# Reading the interface between a minibinder and an autophagy-related protein

The starting design is a 64-residue minibinder that rests two strands and a helix against its target, an autophagy-related protein from Pentapetalae.

Target sequence: MAKSSFKLEHPLERRQAEASRIREKYPDRIPVIVEKAERSDVPDIDKKKYLVPADLTVGQFVYVVRKRIKLSAEKAIFVFVKNTLPPTAAMMSAIYEENKDEDGFLYMTYSGENTFGLLH

Starting design: PAIYEFELGGEQIVVINPEEIPLEEDPELARALERARNGEFSSEEEKRRAIDEFMRLIDERRRQ

Backbone model:
């Protein structure tokens, strides 16, 4: 699907080292990379790397992402993990354990469009 | 949720805390935040250490 610009900009060894450092120094924090879906026309997010508390819910995190993108109040935002909308009540730690990348980061993608309708 | 932002090595880092900590009541945390956010550093590693200290303090406050 979409390629991660963070992965393109940073070699795997560097990404692994950074995620490991974060997890060792801040074991209650989850390192998250948030990126725009390639096909979406929503604004680019100004910040990609997030250190989130393990007990933050997905819904709380989506609220933060929405605020960073600076969308108009009437526009929708969808935040995906591996092309799936995660449950808003889920803890970010649970999402991380099930979906973390080989480099140790959790990757999330945002779009102004619900991509399930676009898969046809 | 409270949000603290930093720039390190040309990369933006956002630290999220579920609760806002009143900085006027916590001068140690306030000083660490000010240093990490607005300090002048001679190296990326010096800035990283300042951010790490802020992170240590805010996580300590979160656990109490």
């Amino acid at each position: 699907m979409a390629k991660s610009s963070f992965k393109l900009e940073h070699p795997l060894e560097r990404r692994q080292a950074e995620a490991s450092r974060i997890r060792e120094k801040y074991p209650d924090r989850i390192p998250v990379i948030v990126e725009k879906a390639e096909r979406s026309d929503v604004p680019d997010i100004d910040k990609k790397k997030y250190l989130v508390p393990a007990d933050l819910t997905v819904g709380q995190f989506v609220y933060v992402v929405r605020k960073r993108i600076k969308l108009s109040a009437e526009k929708a935002i969808f935040v995906f993990v591996k092309n799936t909308l995660p449950p808003t009540a889920a803890m970010m730690s649970a999402i991380y354990e099930e979906n973390k990348d080989e480099d140790g980061f959790l990757y999330m993608t945002y779009s102004g469009e619900n991509t399930f309708g676009l898969l046809h | 949720p409270a949000i603290y932002e930093f720039e390190l090595g040309g990369e933006q880092i956002v630290v999220i805390n579920p609760e806002e900590i009143p900085l006027e009541e916590d001068p140690e945390l306030a000083r660490a935040l000010e240093r990490a956010r607005n300090g002048e550093f001679s190296s990326e590693e010096e800035k990283r250490r300042a951010i790490d200290e802020f992170m240590r303090l805010i996580d300590e406050r979160r656990r109490q």

Every structure here is a computational prediction, and every outcome is calculated from the modelled interface rather than measured.

The binder's second strand forms backbone hydrogen bonds with target Lys49 and Leu51. On its first strand, Glu5 makes salt bridges to target Lys47 and Arg68. From its second helix, Asp52 and Asp59 reach another basic patch, target Arg21, Lys25 and Arg29. Each mutant is built on and compared with the best design so far, the incumbent.

## Mutant 1

Q: What does Glu7→Asp do on the binder's first strand?

A: It performs about as well as the starting design in silico and is not kept. Neither side chain holds a steady contact with the target, and the change shortens the residue while preserving its charge.

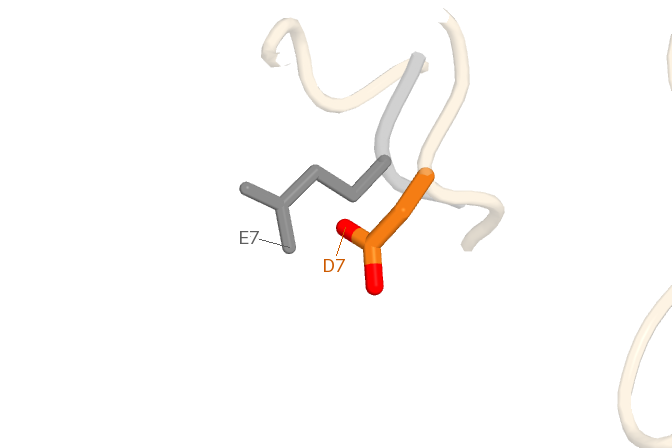
Glu7→Asp, with the old side chain gray and the new one orange; target residues, blue in close-ups, are too distant to appear here. In every panel, a dashed line is a polar contact in that particular model; some don't hold up in repeat predictions, and the text doesn't count them.

## Mutant 2

Q: How does Asp59→Glu fare in the second helix?

A: The computed result is about even, so the incumbent stays. Both acids form a salt bridge with target Arg29, which seems to tolerate either length. Glutamate also approaches the like charge of target Asp28, and binder Gln12 loses its hydrogen bond to target Lys47.

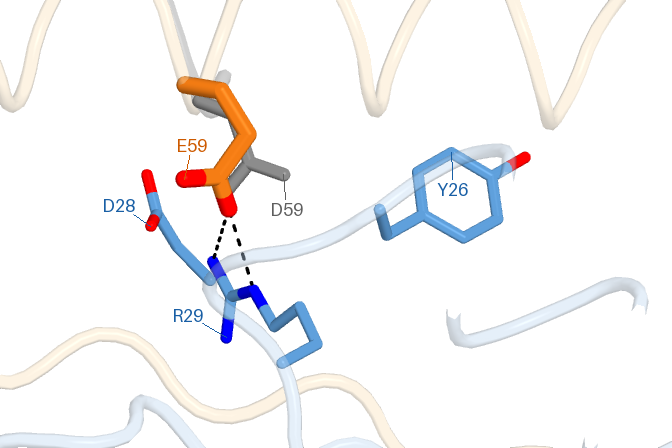
Asp59→Glu with target Tyr26, Asp28 and Arg29.

## Mutant 3

Q: What about Glu7→Asp + Gln12→Thr, on the first and second strands?

A: This pair outperforms the incumbent in silico and is carried forward. Thr12 lies against target Lys47 and hydrogen-bonds to it, as glutamine did, while Asp7 has no stable partner. Binder Val14 gains contact with target Arg68, and binder Glu5 loses its bridge to Lys47 and nears target Asp46. Asp7 alone was neutral, which suggests that Thr12 or the combination matters, though the contacts offer no clear reason.

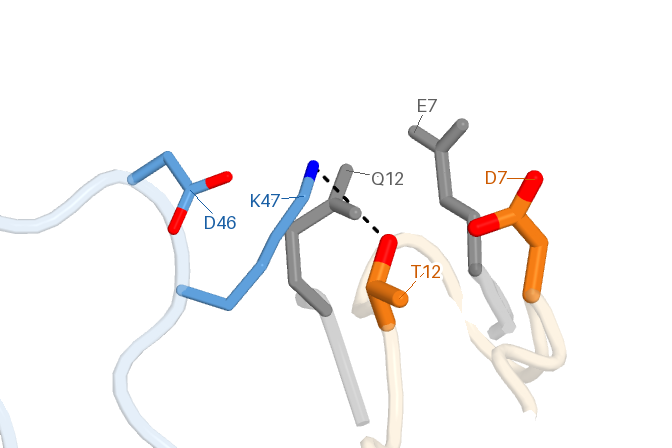
Glu7→Asp + Gln12→Thr with target Asp46 and Lys47.

## Mutant 4

Q: What follows from Thr12→Ser + Asp52→Asn, in the second strand and second helix?

A: The mutant roughly matches the incumbent in silico, and neither change is kept. Asp52 had a salt bridge to target Arg21 and a hydrogen bond to target Tyr26, whereas neutral asparagine only grazes that ring. The pose shifts, with Ser12 pairing with the backbone of target Lys49 and Leu51 and binder Asp7 bridging to target Arg68. Gains and losses may cancel.

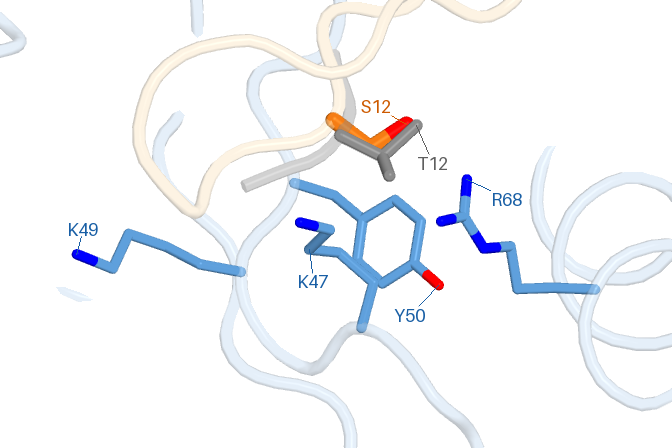
Thr12→Ser, with the old binder overlaid on the new pose, near target Lys47, Lys49, Tyr50 and Arg68.

## Mutant 5

Q: What happens with Pro18→Tyr, in the loop after the second strand?

A: It outperforms the incumbent in silico and takes its place. Proline rested against target Pro53 and Leu56, while tyrosine hydrogen-bonds to target Asp55. A longer side chain able to donate a hydrogen bond plausibly suits this polar spot beside the hydrophobic surface.

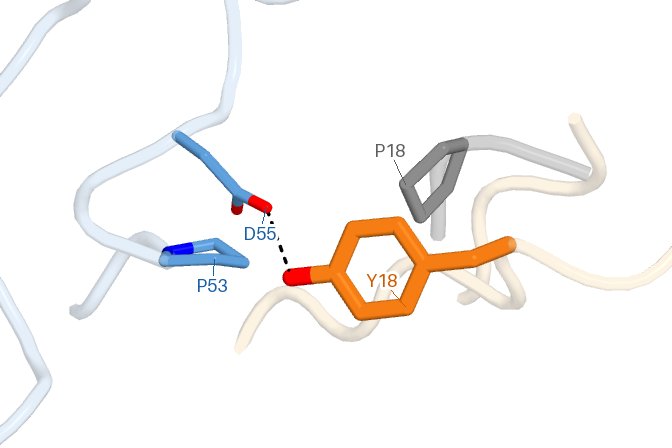
Pro18→Tyr, with the old binder overlaid on the new pose, near target Pro53 and Asp55.

## Mutant 6

Q: How does the second strand respond to Ile16→Ser?

A: The mutant underperforms in silico, so Ile16 stays. Serine exchanges nonpolar contact with target Pro53 for a hydrogen bond to target Arg29. The binder shifts, and target Leu51 loses both its packing with binder Ile13 and its backbone bond with binder Val14. Isoleucine's bulk probably helps seat the strand.

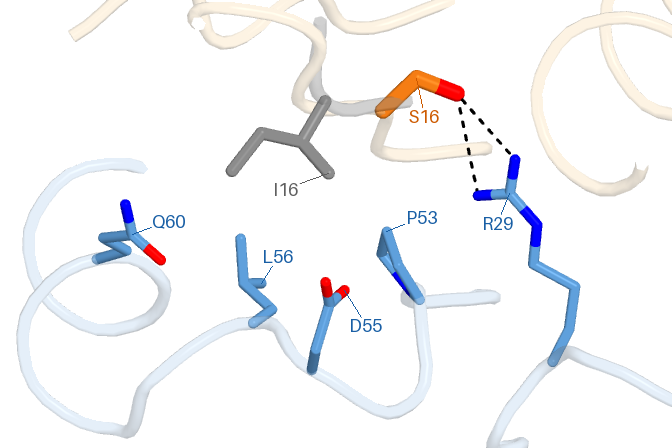
Ile16→Ser with target Arg29, Pro53, Asp55, Leu56 and Gln60.

## Mutant 7

Q: What does Glu5→Lys do on the first strand?

A: It underperforms by a wide margin in silico and is dropped. The salt bridge to target Arg68 disappears, and lysine lies against target Val64 instead. Although binder Thr12 gains a hydrogen bond to Arg68, replacing an acid with a base near this positive patch is the likely cost.

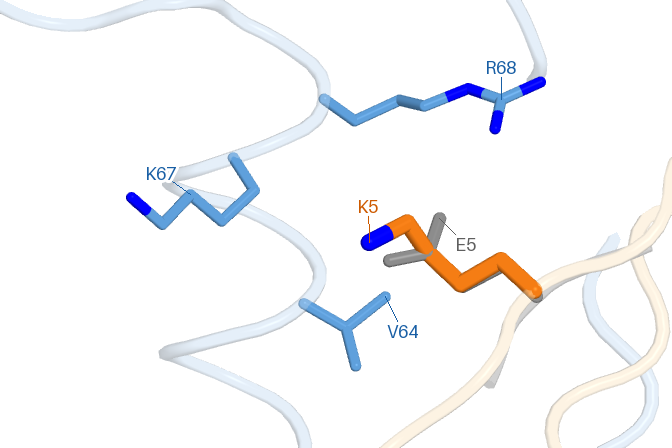
Glu5→Lys with target Val64, Lys67 and Arg68.

## Mutant 8

Q: Where does Val14→Tyr, on the second strand, leave the design?

A: Far behind the incumbent in silico. Tyrosine retains valine's contact with target Tyr50 and backbone bond to target Leu51. It also touches target Lys47 and Arg68 and pairs with the backbone of target Lys49. The added contacts do not explain the loss, though the ring may fit poorly where compact valine sits.

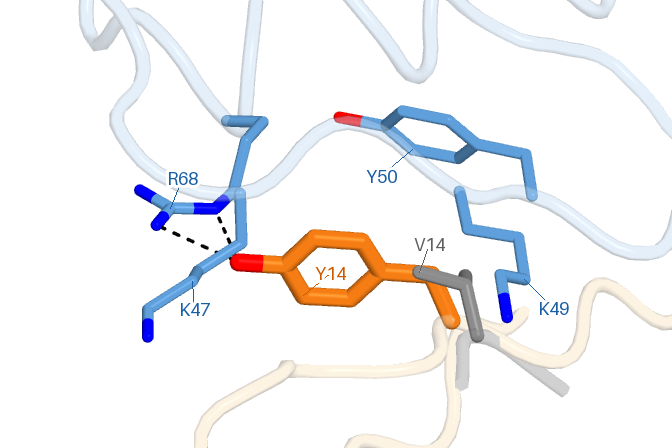
Val14→Tyr, with the old binder overlaid on the new pose, near target Lys47, Lys49, Tyr50 and Arg68.

## Mutant 9

Q: What if Asp7→Glu restores the original first-strand residue?

A: The reversal underperforms in silico, and Asp7 remains. Neither acid engages the target steadily, so the contacts give no explanation. The two were interchangeable in the starting design, which suggests that this position's preference depends on the rest of the binder.

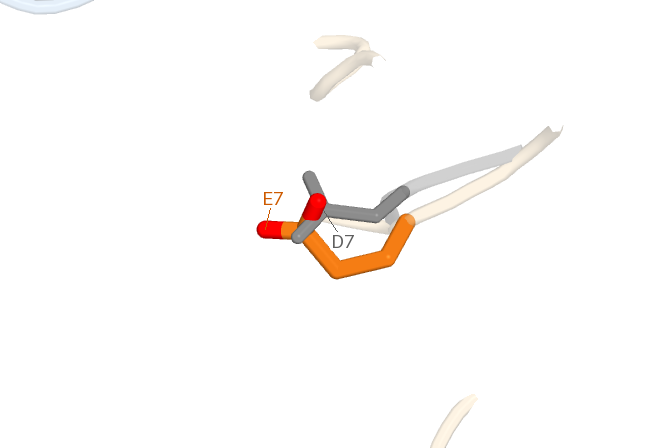
Asp7→Glu, with the old binder overlaid on the new pose and no target residue near enough to draw.

## Mutant 10

Q: And Leu8→Met, one position along?

A: In silico it underperforms the incumbent, so leucine stays. Neither residue has a lasting target contact. Swapping a branched side chain for a flexible one might disturb the binder's own packing, but that is conjecture.

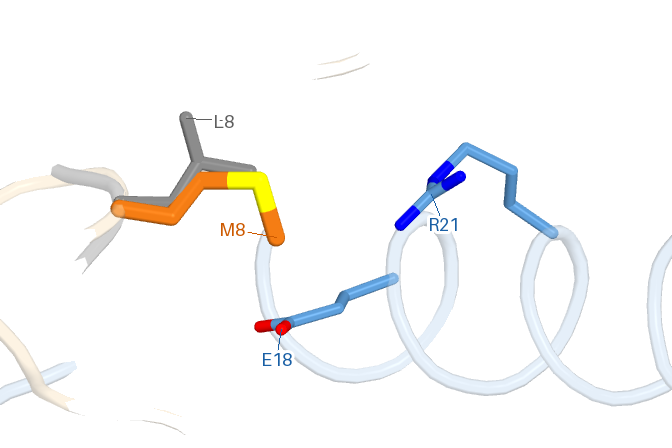
Leu8→Met, with the old binder overlaid on the new pose, near target Glu18 and Arg21.

## Mutant 11

Q: What comes of Ile13→Thr on the second strand?

A: This mutant underperforms in silico and is set aside. Isoleucine leaned on target Leu51. In a shifted pose, threonine touches target Tyr50 and pairs with the backbone of target Lys49 and Leu51. Binder Val14 loses its bond to Leu51, and binder Ile16 leaves target Pro53. A hydrophobic side chain here may help keep the strands aligned.

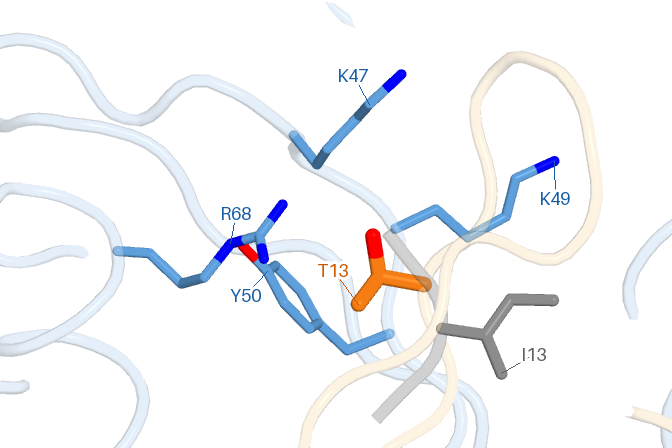
Ile13→Thr, with the old binder overlaid on the new pose, near target Lys47, Lys49, Tyr50 and Arg68.

## Mutant 12

Q: How does Val14→Glu fare on the same strand?

A: It underperforms heavily in silico. Glutamate keeps the contacts with target Tyr50 and Leu51, adds others with target Lys47 and Lys49, and even forms a salt bridge with target Arg68. With tyrosine also faring poorly, the likely preference is for valine's small, branched shape, which suits a strand. Val14 stays.

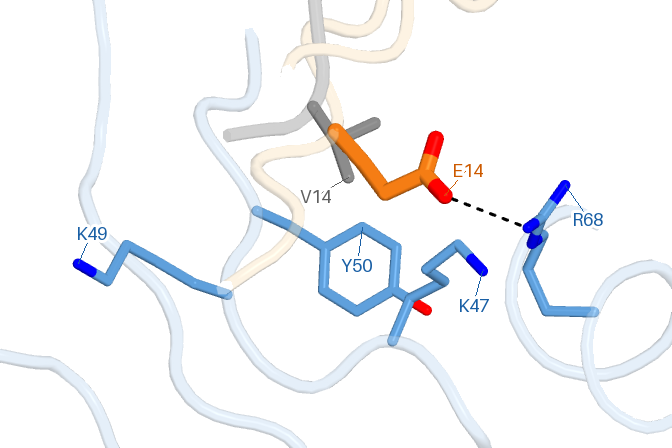
Val14→Glu, with the old binder overlaid on the new pose, near target Lys47, Lys49, Tyr50 and Arg68.

## Mutant 13

Q: What happens when Asp7→Glu + Thr12→Gln restores both original strand residues?

A: The pair greatly underperforms in silico and is discarded. Position 7 still lacks a steady partner. Gln12 rests on target Lys47, where threonine only brushed target Lys47 and Lys49. The loss exceeds that of Asp7→Glu alone, suggesting that Thr12 contributes, perhaps through its preference for strand geometry.

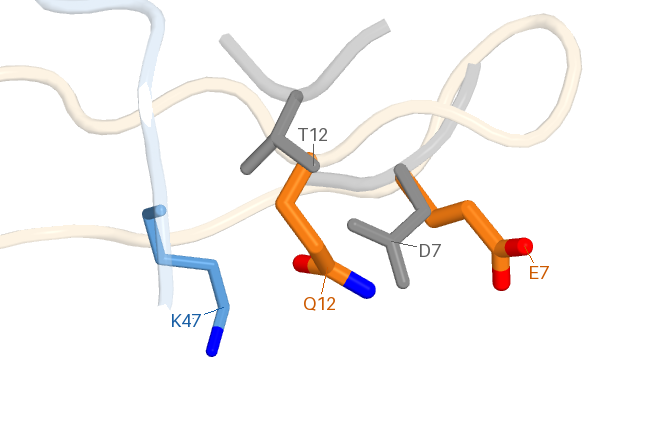
Asp7→Glu + Thr12→Gln, with the old binder overlaid on the new pose, near target Lys47.

## Mutant 14

Q: What about two aromatic strand changes, Glu5→Trp + Ile13→Tyr?

A: Together they underperform the incumbent in silico, and neither is kept. Tryptophan gives up the salt bridge to target Arg68 and finds no stable replacement. Tyr13 stays against target Leu51, reaches target Lys49 and hydrogen-bonds to target Glu18. The missing bridge is a plausible cause, as with Glu5→Lys, but these two changes are not tested separately.

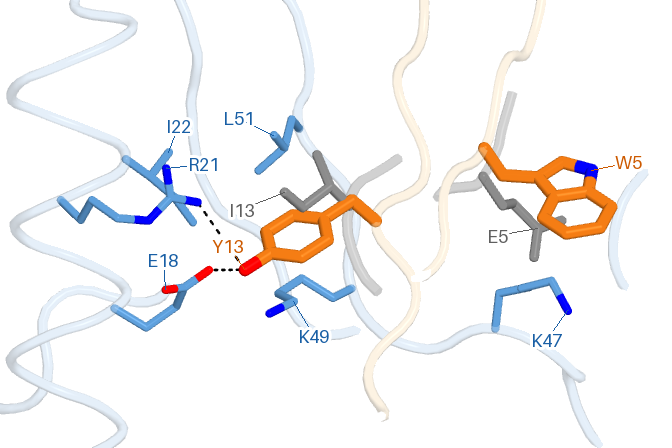
Glu5→Trp + Ile13→Tyr with target Glu18, Arg21, Ile22, Lys47, Lys49 and Leu51.

## Mutant 15

Q: What does Arg48→Tyr do in the second helix?

A: It underperforms in silico, leaving Arg48 in place. Arginine sat near the like charge of target Arg21, and tyrosine lies against that residue instead. Removing a repulsion would be expected to help, so these contacts leave the result unexplained.

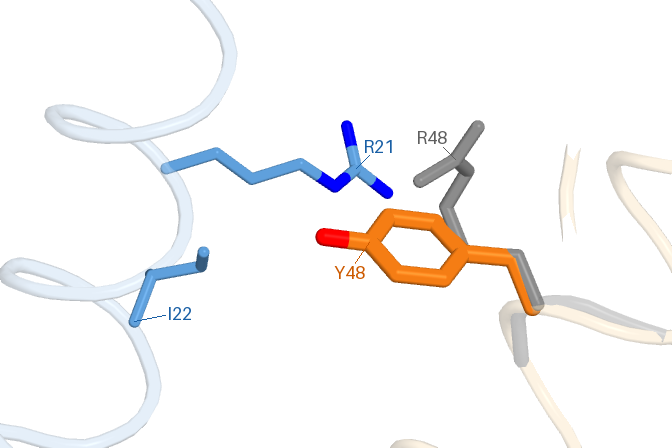
Arg48→Tyr, with the old binder overlaid on the new pose, near target Arg21 and Ile22.

## Mutant 16

Q: How does Gly10→Asp fare in the loop between the first two strands?

A: It outperforms in silico and becomes the incumbent. Glycine had no steady partner, whereas aspartate forms a salt bridge with target Lys49, which may outweigh its proximity to acidic target Glu18. The backbone of binder Gly9 also gains a hydrogen bond to target Lys47, and binder Tyr18 gains one to the backbone of target Asp55.

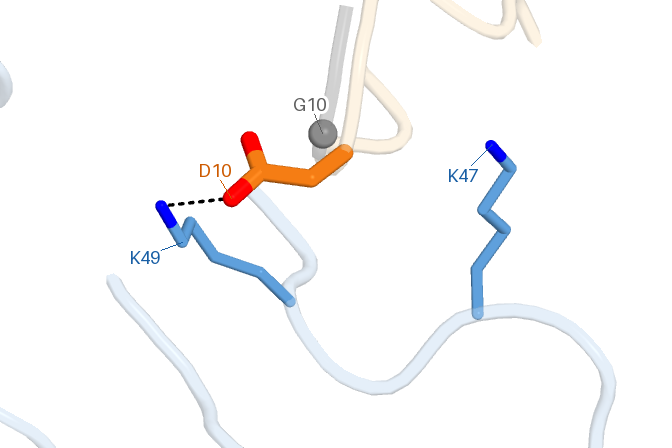
Gly10→Asp with target Lys47 and Lys49.

## Mutant 17

Q: With binder Asp10 present, what does Asp7→Glu + Thr12→Gln do?

A: It underperforms by a large margin in silico, so Asp7 and Thr12 stay. In this incumbent, Asp7 lies near target Asp46 and bridges to target Arg68; the longer glutamate bridges to target Lys47 instead. Either residue at position 12 touches target Tyr50 and pairs with the backbone of target Lys49 and Leu51. Binder Val14 loses a backbone hydrogen bond to target Arg29. That loss and the switched bridge may both contribute.

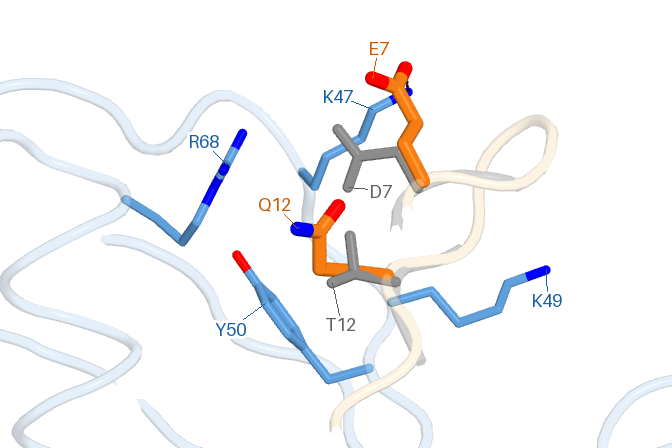
Asp7→Glu + Thr12→Gln with target Lys47, Lys49, Tyr50 and Arg68.

## Mutant 18

Q: What follows from Arg48→Lys in the second helix?

A: It runs about level with the incumbent in silico and is not adopted. Arginine only skims target Lys25 and Tyr26, while lysine settles against Lys25 despite their shared charge. Binder Asp52 loses its bridge to Lys25, and binder Ile13 gains contact with Tyr26, possibly an even trade.

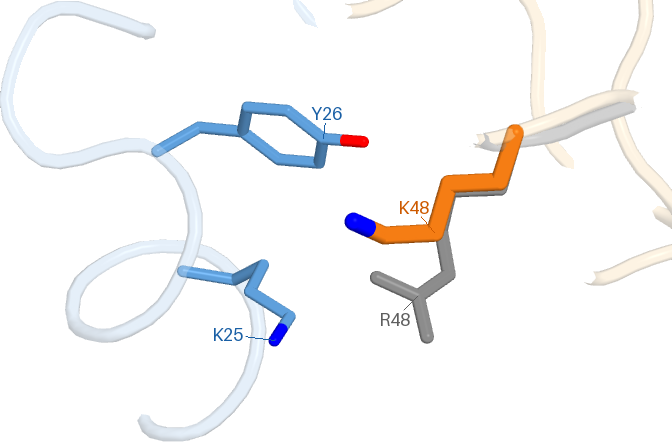
Arg48→Lys with target Lys25 and Tyr26.

## What this target wants from a binder

The best design overall is mutant 16: PAIYEFDLGDETIVVINYEEIPLEEDPELARALERARNGEFSSEEEKRRAIDEFMRLIDERRRQ

It carries Glu7→Asp + Gly10→Asp + Gln12→Thr + Pro18→Tyr and far outperforms the starting design in silico, with a confidently predicted interface.

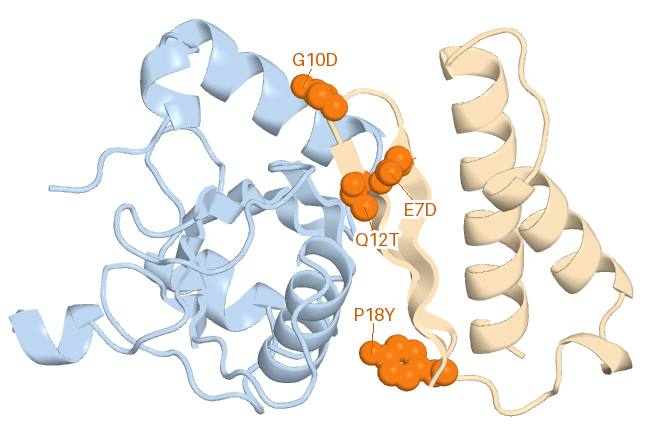
The whole final complex, with the target pale blue, the binder pale orange and the side chains that differ from the start as orange spheres.

The predictions favor a central strand of branched side chains whose backbone pairs with target Lys49 and Leu51. Binder Thr12 lies on target Tyr50, binder Ile13 on target Leu51, binder Val14 on target Val52, Pro53 and Val64, and binder Ile16 on target Pro53.

Around that strand, they favor acids facing the target's basic residues: binder Glu5 with target Lys67 and Arg68, and likewise Asp7 with Arg68 and Asp10 with Lys49. Binder Tyr18 supplies a hydrogen bond to target Asp55. Binder Glu11 and Arg62 also bridge to target Arg21 and Asp55, respectively, and binder Asp52 and Met55 cover target Tyr26, though none of these four is tested alone.

The predictions tolerate the conservative helix changes tried, but disfavor tyrosine at binder position 48 and methionine at 8. On the strands, they also argue against losing the acid at 5, placing small polar residues at 13 or 16, enlarging Val14, or restoring the longer side chains at 7 and 12, even where a change brings new contacts.